Researcher: How can an antibody grip a largely helical surface where greasy side chains lie among charged and polar ones? Covering the first kind risks burying the others without partners. The target is a phage protein from Companilactobacillus, possibly just one domain, and the binder is an antibody Fv.

Target sequence: MDMKQVLNIKMVSDSEFKVDVGSDVKERELEFGITDVMYHLVIKYMEYKDMKMTDSNFDKTANEYCSALNNQLHIMHDIKADKGSN

Starting design: VH: EVQLVESGPALVKPTQTLTLTCSFSGFSLSTDGVGVSWIRQPPGKALEWLALILYFFGGDYITYSSSLKTRLTISKDTSKSQVVLTMTNMDPVDTATYYCARVDPEDPLTLFDLDLWGRGTLVTVSS VL: QPVLTQPPSASGTPGQRVTISCSGSSSSIENLPISWYQQVPGTAPKLLIYGSLFRPSGVPDRFSGSKSATSASLAISGLQSEDEADYYCAALVGSDPRYLVFGGGTKLTVL

In silico complex, binder last:
């Protein structure tokens, strides 16, 4: 089976990333790839925190993970939109 | 060793402007997710969050207590490893111990957690 | 402005399990990460729990956090006399800008 590169992320500086989306990558392929990464981040976080792999623990951890990401996205947006003055 | 130390006047008269300095070492305010916050605690009373300056995604994020925002200004001097808080129009009800505290997430999902606190400095507002 | 409500006091005897609650006054806290702070009298606060569930390095595993749709809880198992302190929950609230709020605090007495 041939592998298809969907997404490549490289850090260029502390605040700058270079993102390459593979050629002929469809929008749904990108979305599912990102979802798969997010799922594995939650599992890795549970392992890092030495949690039992139960449905209840996954639900709680995934909810906290998503809540934290939502805060980060809003803060990123405020900074990039330059809404507040320094 | 990571440290934060608050400094400023112990006594302020009503209507004066309070200036507090947080001097820190062992970390940088040019690291993503790292910040300094100010919190106060009137004697025998609850903690009250005042302000935060945070470096995130190439910019500074500054936010204030919703009830006190018109009286507060937070700023940083990265060359001196200092964060400064000013609070205008002081009143006896502002008598409190003032703390500065570090925000330094252990991972990218933990923002605004105050992981290290200074010892605090008591500011008394009296005639 | 959102308010985090805690009982003003709690008590237990050594060896017991004690819980301290934290609830939102007018909105669900399900989507708000909750942190908990311990303040021993005469000292600065110390972070005990972040992300509603997780302990920083150095915090004993007898401290644990949990959250439901309307309430967060700090549990202390194997209660010890040195656990006598004030406990505060905190959350990041608001929209643009976001800001931190503390609960009113709970004084834990070890009998």

Modeller: The structures and binding outcomes I describe are computed, and none is a laboratory measurement. HC and LC mark the binder's heavy and light chains, and residues without either label belong to the target. Numbering runs sequentially along each chain, without an antibody scheme. Each variant is compared with its parent, the best design so far.

Researcher: What does HC Tyr61→Val do?

Modeller: The modelled interaction gets weaker, so the parent stays. In CDR-H2, the tyrosine lies against Ile75, Asp78 and Ile79. Valine is probably too short to span that patch, though the variant has no reliable pose to confirm this.

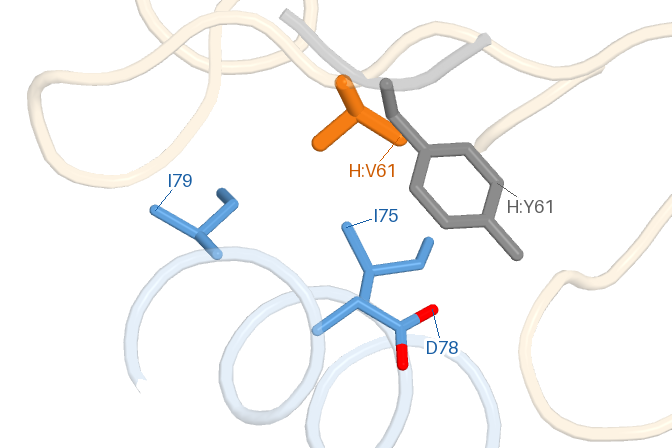
HC Tyr61→Val, with the old side chain gray, the new one orange, and target Ile75, Asp78 and Ile79 blue. Dashes in these pictures mark polar contacts in a single prediction; a bond that most other predictions lack is treated as absent in the text.

Researcher: And LC Gly51→Glu + LC Leu92→Asn?

Modeller: Predicted binding becomes far weaker, and both are dropped. The CDR-L2 glycine grazes Glu64, while the CDR-L3 leucine rests on Asn71. The variant cannot be placed with confidence. A new acid near Glu64 could be repelled, but losing the leucine's packing could also be responsible.

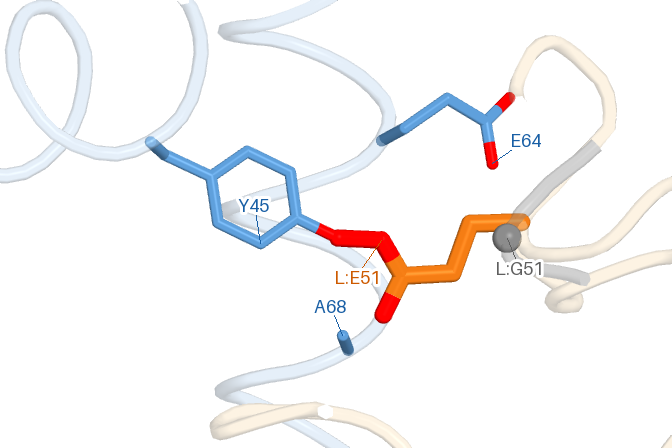
LC Gly51→Glu beside target Tyr45, Glu64 and Ala68.

Researcher: What about LC Phe54→Trp + LC Asp96→Gly?

Modeller: The modelled interaction is about the same, so neither is kept. In CDR-L2, tryptophan retains Tyr45 and Lys49 and also reaches Thr61 and Glu64. In CDR-L3, glycine removes a negative charge close to Asp78 but gives up a salt bridge to Lys83. Gains and losses may cancel.

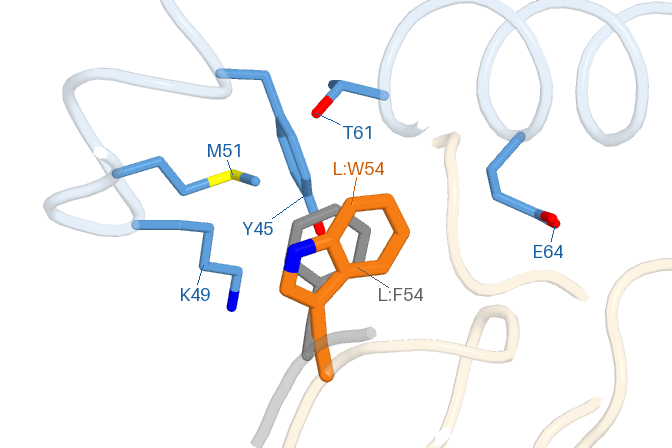
LC Phe54→Trp with target Tyr45, Lys49, Thr61 and Glu64.

Researcher: How does LC Leu53→Phe + LC Asp96→Ser fare?

Modeller: It strengthens the modelled interaction and becomes the parent. The CDR-L2 phenylalanine lies against Lys60 and Glu64, as leucine does. Serine gives up the Lys83 salt bridge but hydrogen-bonds to Asp78. Turning a repulsion into a hydrogen bond plausibly helps, although the paired edits prevent crediting either alone.

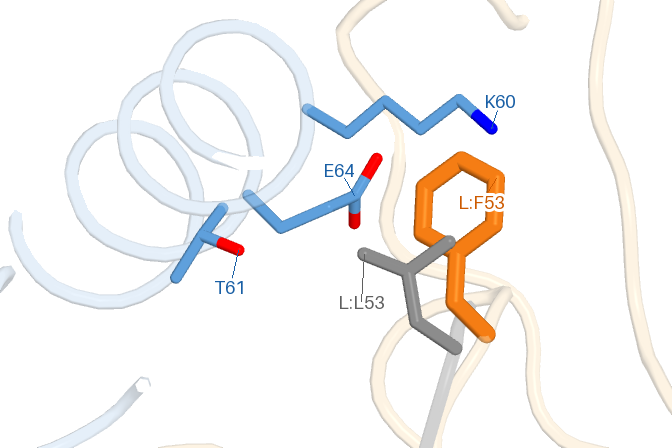
LC Leu53→Phe near target Lys60, Thr61 and Glu64.

Researcher: What happens with HC Tyr55→Phe + HC Phe57→Tyr?

Modeller: Predicted strength hardly moves, and the parent stands. Both sit in CDR-H2. HC position 55 loses only a glancing contact with Ser15, and either ring at HC position 57 meets Met76, suggesting that these hydroxyl groups matter little.

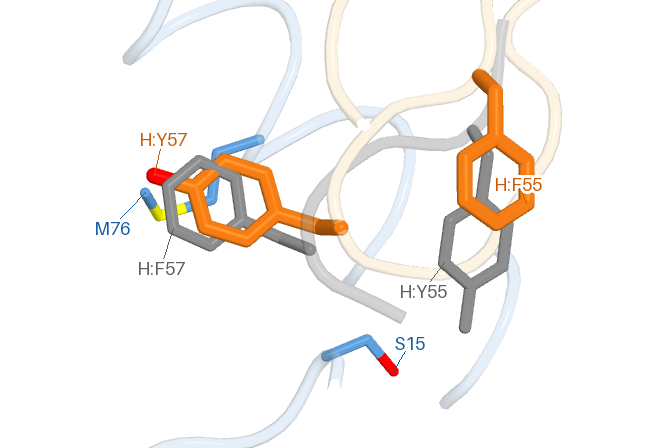
HC Tyr55→Phe + HC Phe57→Tyr with target Ser15 and Met76.

Researcher: And HC Tyr61→Met + HC Leu109→Thr?

Modeller: A much weaker modelled interaction rules this pair out. In the parent, the tyrosine covers Ile75, Asp78 and Ile79, and the CDR-H3 leucine nestles against Tyr45, Glu64 and Tyr65. No dependable pose emerges, so I can only infer that losing the ring, shortening the leucine to a polar residue, or both, spoils the packing.

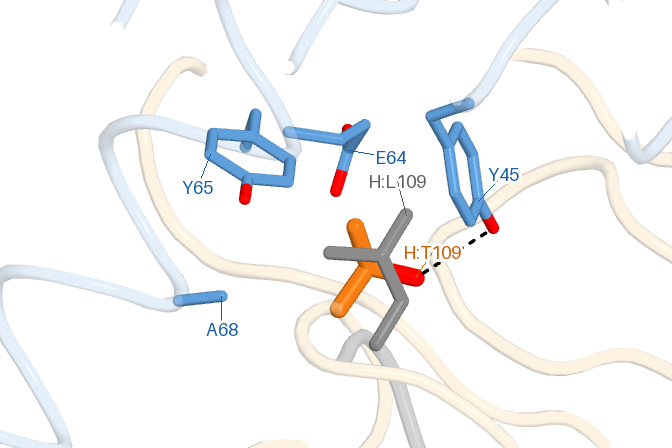
HC Leu109→Thr among target Tyr45, Glu64, Tyr65 and Ala68.

Researcher: What comes of HC Asp107→Asn + HC Phe112→Leu?

Modeller: The predicted interaction weakens, and neither is carried forward. In CDR-H3, the aspartate hydrogen-bonds to Tyr45 and the phenylalanine presses on Ile75. Their replacements only brush those partners. A carboxylate may accept the tyrosine's hydrogen bond better than an amide, and leucine may lack the ring's reach.

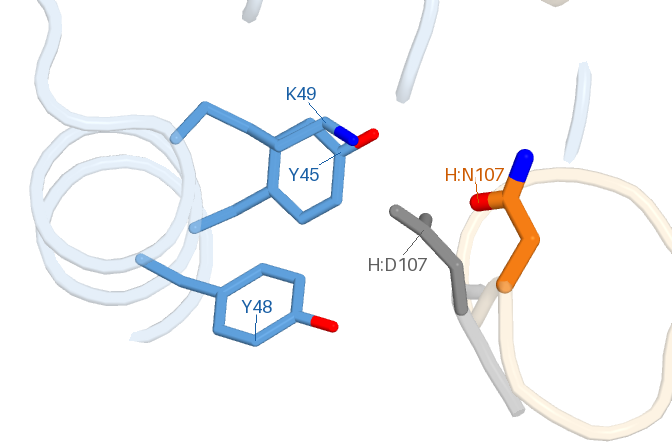
HC Asp107→Asn near target Tyr45, Tyr48 and Lys49.

Researcher: How about HC Phe57→Met + HC Pro105→Glu?

Modeller: Computed binding stays about level, leaving the parent in place. Methionine preserves the ring's contact with Met76, as another hydrophobic side chain might. At HC position 105 in CDR-H3, neither proline nor glutamate engages the target consistently.

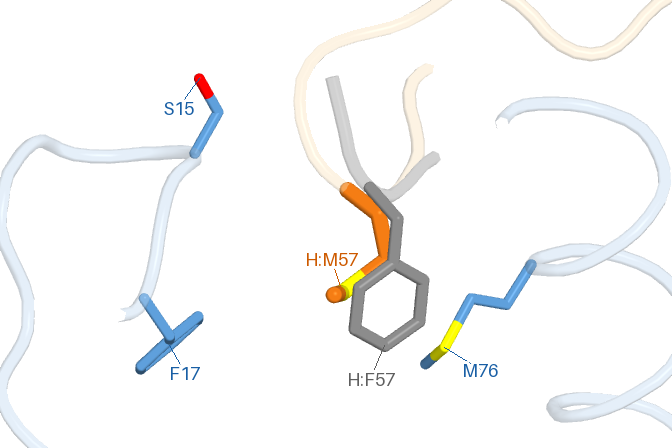
HC Phe57→Met with target Ser15, Phe17 and Met76.

Researcher: What does HC Pro105→Lys + LC Pro33→Thr give?

Modeller: A stronger modelled interaction, and a new parent. Lysine lies against Gln72 and hydrogen-bonds to it, where proline has no steady partner. In CDR-L1, threonine trades proline's packing on Ser67 for a hydrogen bond to Glu64, while the LC Asn31 backbone loses its bond to Ser67. Both edits supply donors to polar target groups, so either could explain the gain.

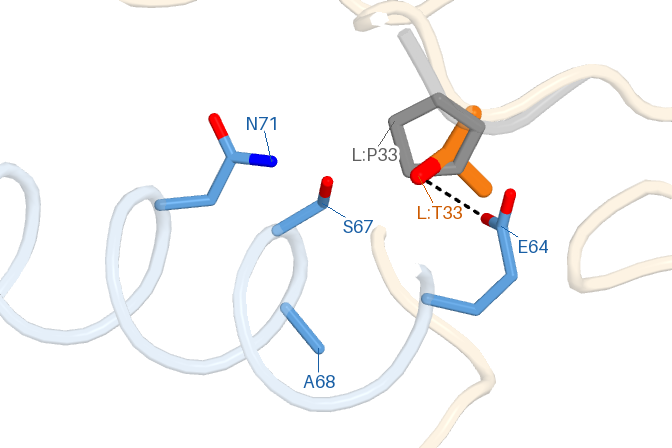
LC Pro33→Thr beside target Glu64, Ser67, Ala68 and Asn71.

Researcher: And HC Phe57→Trp + HC Leu109→Lys?

Modeller: Binding is predicted to get weaker, so the parent remains. Tryptophan keeps Met76 but loses Gln72. Lysine stays against Tyr45 and Tyr65 yet loses Glu64, despite their opposite charges. HC Lys105 also lets go of Gln72. That loss, or the cost of placing a charge among aromatic rings, may outweigh a new salt bridge between HC Asp107 and target Lys49.

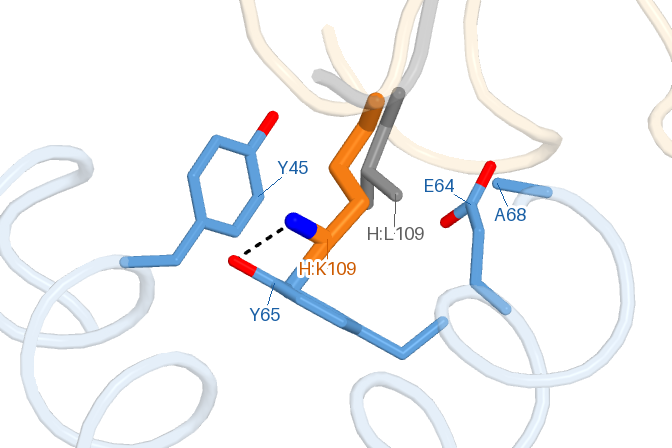
HC Leu109→Lys among target Tyr45, Glu64, Tyr65 and Ala68.

Researcher: What about LC Phe54→Ile alone?

Modeller: It leaves the modelled interaction essentially unchanged and is not adopted. Isoleucine still covers Tyr45 and Lys49, and neighbouring LC Phe53 takes over the contact with Met51. An aromatic ring seems dispensable here if hydrophobic bulk remains.

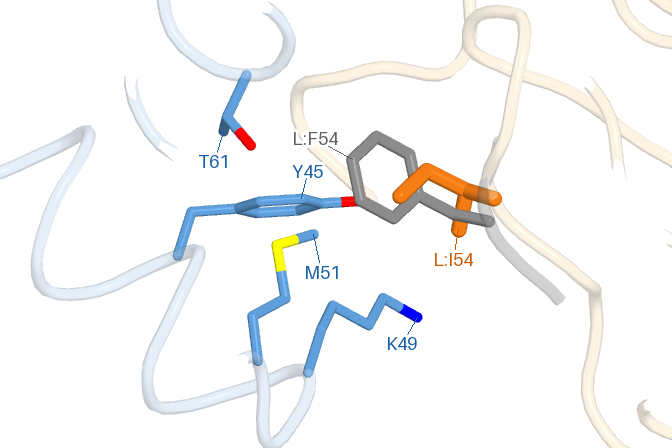
LC Phe54→Ile with target Tyr45, Lys49, Met51 and Thr61.

Researcher: How does HC Asp107→Glu + LC Thr33→Ala compare?

Modeller: The computed interaction is weaker, and the parent holds. The longer acid shifts its hydrogen bond from Tyr45 to Tyr48, so conserving charge does not conserve geometry. Alanine has no hydroxyl for Glu64 and merely skims it and Ser67. Either disruption could account for the decline.

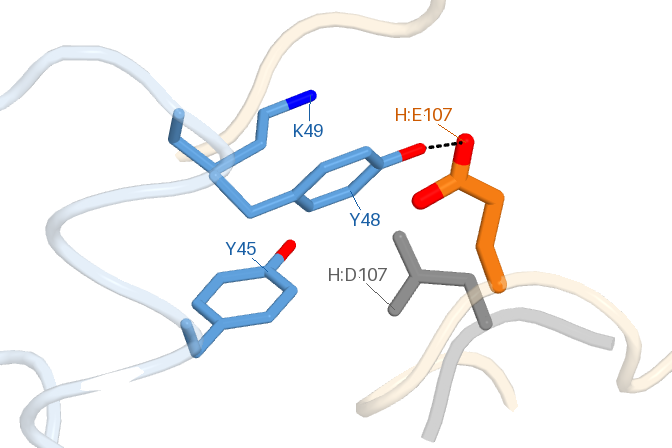
HC Asp107→Glu near target Tyr45, Tyr48 and Lys49.

Researcher: What follows from HC Phe56→Ile + HC Gly58→Val?

Modeller: There is no clear change in predicted strength, so both are set aside. In CDR-H2, isoleucine gives up the ring's packing on Gln72 and Ile75, only grazing Ile75 and Ile79. Valine settles against Ser15, which glycine scarcely reaches, and its backbone hydrogen-bonds to Lys83. One edit may compensate for the other.

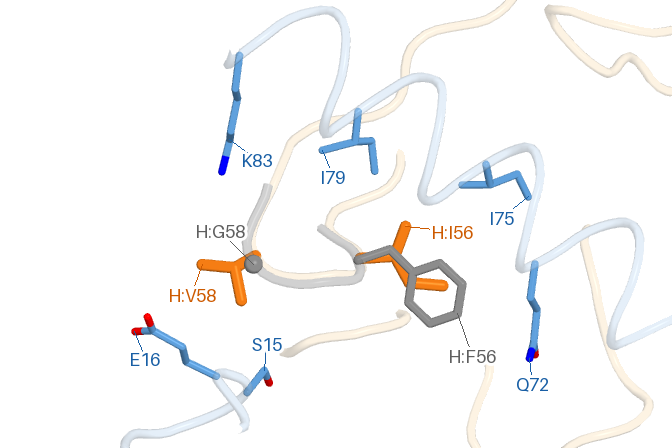
HC Phe56→Ile + HC Gly58→Val with target Ser15, Gln72, Ile75, Ile79 and Lys83.

Researcher: And HC Leu111→Pro + HC Phe112→Trp?

Modeller: The modelled interaction gets far weaker, and the pair is discarded. The CDR-H3 leucine sits against Ala68 and Asn71, whereas proline keeps only a faint touch on Asn71. Tryptophan still meets Ile75. Hydrogen bonds from HC Lys105 to Gln72 and LC Tyr50 to Tyr45 also vanish, suggesting that proline's rigidity or tryptophan's bulk displaces the loop.

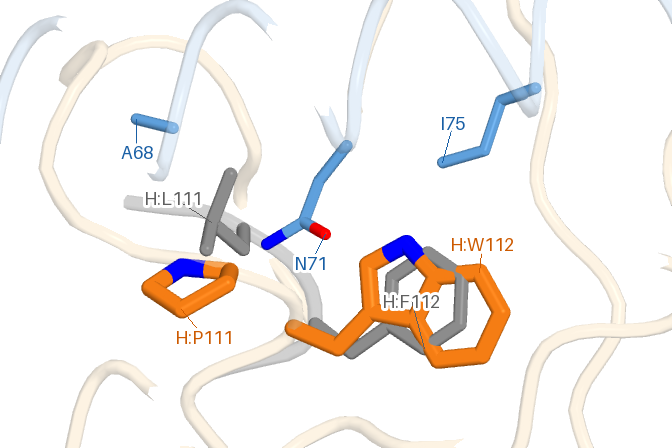
HC Leu111→Pro + HC Phe112→Trp beside target Ala68, Asn71 and Ile75.

Researcher: What does HC Leu109→Tyr do?

Modeller: Predicted binding is much as before, so leucine stays. Tyrosine keeps Tyr45, Glu64 and Tyr65, and also touches Thr61 and hydrogen-bonds to its backbone. Meanwhile HC Pro108 loses Tyr45 and HC Phe57 loses Gln72. The site appears to accept a ring, but added local contacts need not bring a net gain.

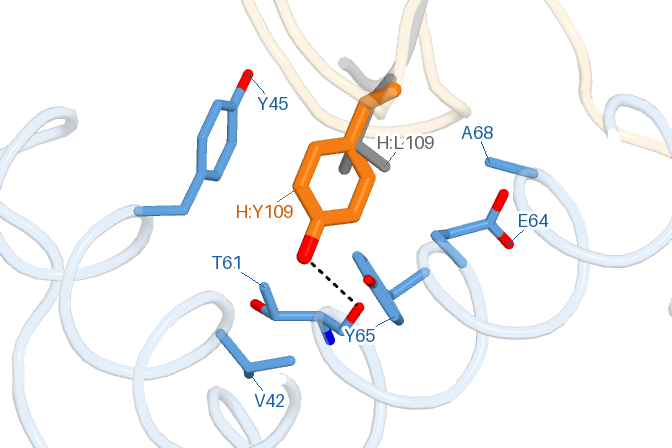
HC Leu109→Tyr among target Tyr45, Thr61, Glu64 and Tyr65.

Researcher: And HC Asp32→Asn?

Modeller: The modelled interaction gets stronger, and the edit is kept. In CDR-H1, aspartate only brushes Ser15. Asparagine rests against Asp14 and Ser15, with hydrogen bonding to Asp14 that involves the backbone of each partner. Removing a negative charge probably lets the loop approach that acid. Elsewhere, HC Phe57 trades Gln72 for Phe17, and HC Ile62 forms a backbone-to-backbone hydrogen bond with Gly84.

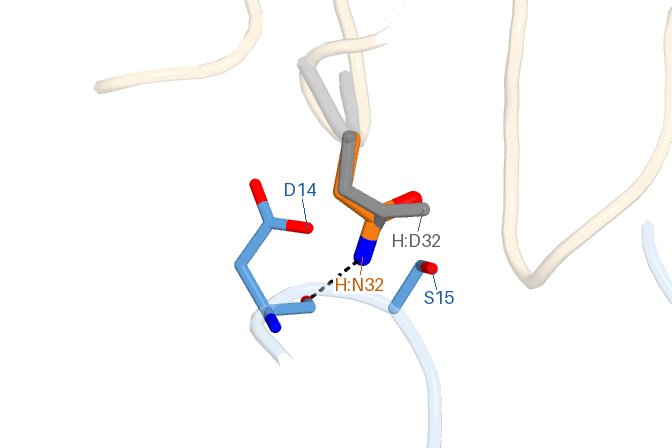
HC Asp32→Asn beside target Asp14 and Ser15.

Researcher: Which design comes out best overall?

Modeller: The one carrying HC Asp32→Asn + HC Pro105→Lys + LC Pro33→Thr + LC Leu53→Phe + LC Asp96→Ser. Its modelled interaction is far stronger than the starting design's, though confidence in the predicted interface is only moderate.

Final design: VH: EVQLVESGPALVKPTQTLTLTCSFSGFSLSTNGVGVSWIRQPPGKALEWLALILYFFGGDYITYSSSLKTRLTISKDTSKSQVVLTMTNMDPVDTATYYCARVDKEDPLTLFDLDLWGRGTLVTVSS VL: QPVLTQPPSASGTPGQRVTISCSGSSSSIENLTISWYQQVPGTAPKLLIYGSFFRPSGVPDRFSGSKSATSASLAISGLQSEDEADYYCAALVGSSPRYLVFGGGTKLTVL

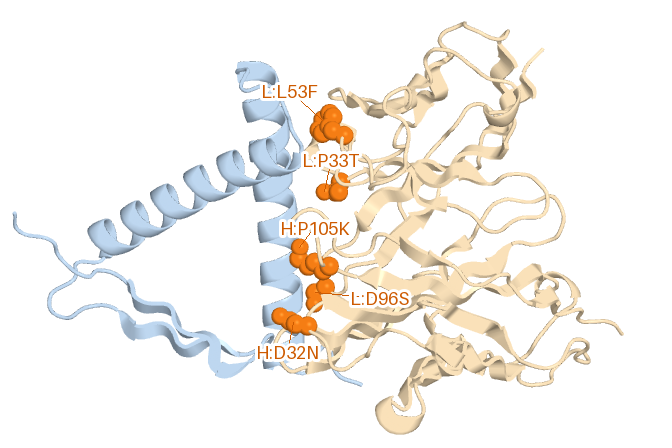
The final complex, with the target pale blue, the binder pale orange, and side chains that differ from the start as orange spheres.

Researcher: So what does this target want from a binder?

Modeller: The predictions favor hydrophobic packing surrounded by well-matched polar groups. Aromatic HC Tyr61 and HC Phe112 cover the Ile75 region, HC Leu109 fits against Tyr45 and Tyr65, and HC Leu111 and LC Leu92 meet Asn71. There is some latitude: HC position 109 accepts tyrosine, HC position 57 tyrosine or methionine, and LC position 54 isoleucine or tryptophan.

Near the target's acids, they favor neutral hydrogen-bonding residues: HC Asn32 by Asp14, LC Ser96 by Asp78, and perhaps LC Thr33, although its bond to Glu64 is not evident in the final complex. A long donor, HC Lys105, suits Gln72, and a short acid, HC Asp107, suits Tyr45 and Lys49.

They argue against placing acids beside Asp14, Glu64 or Asp78, removing the ring at HC position 61, putting threonine or lysine at HC position 109, or introducing proline at HC position 111. Many of these preferences rest on paired edits, so the clearest predicted lessons are to keep HC Tyr61 and to choose asparagine over aspartate at HC position 32.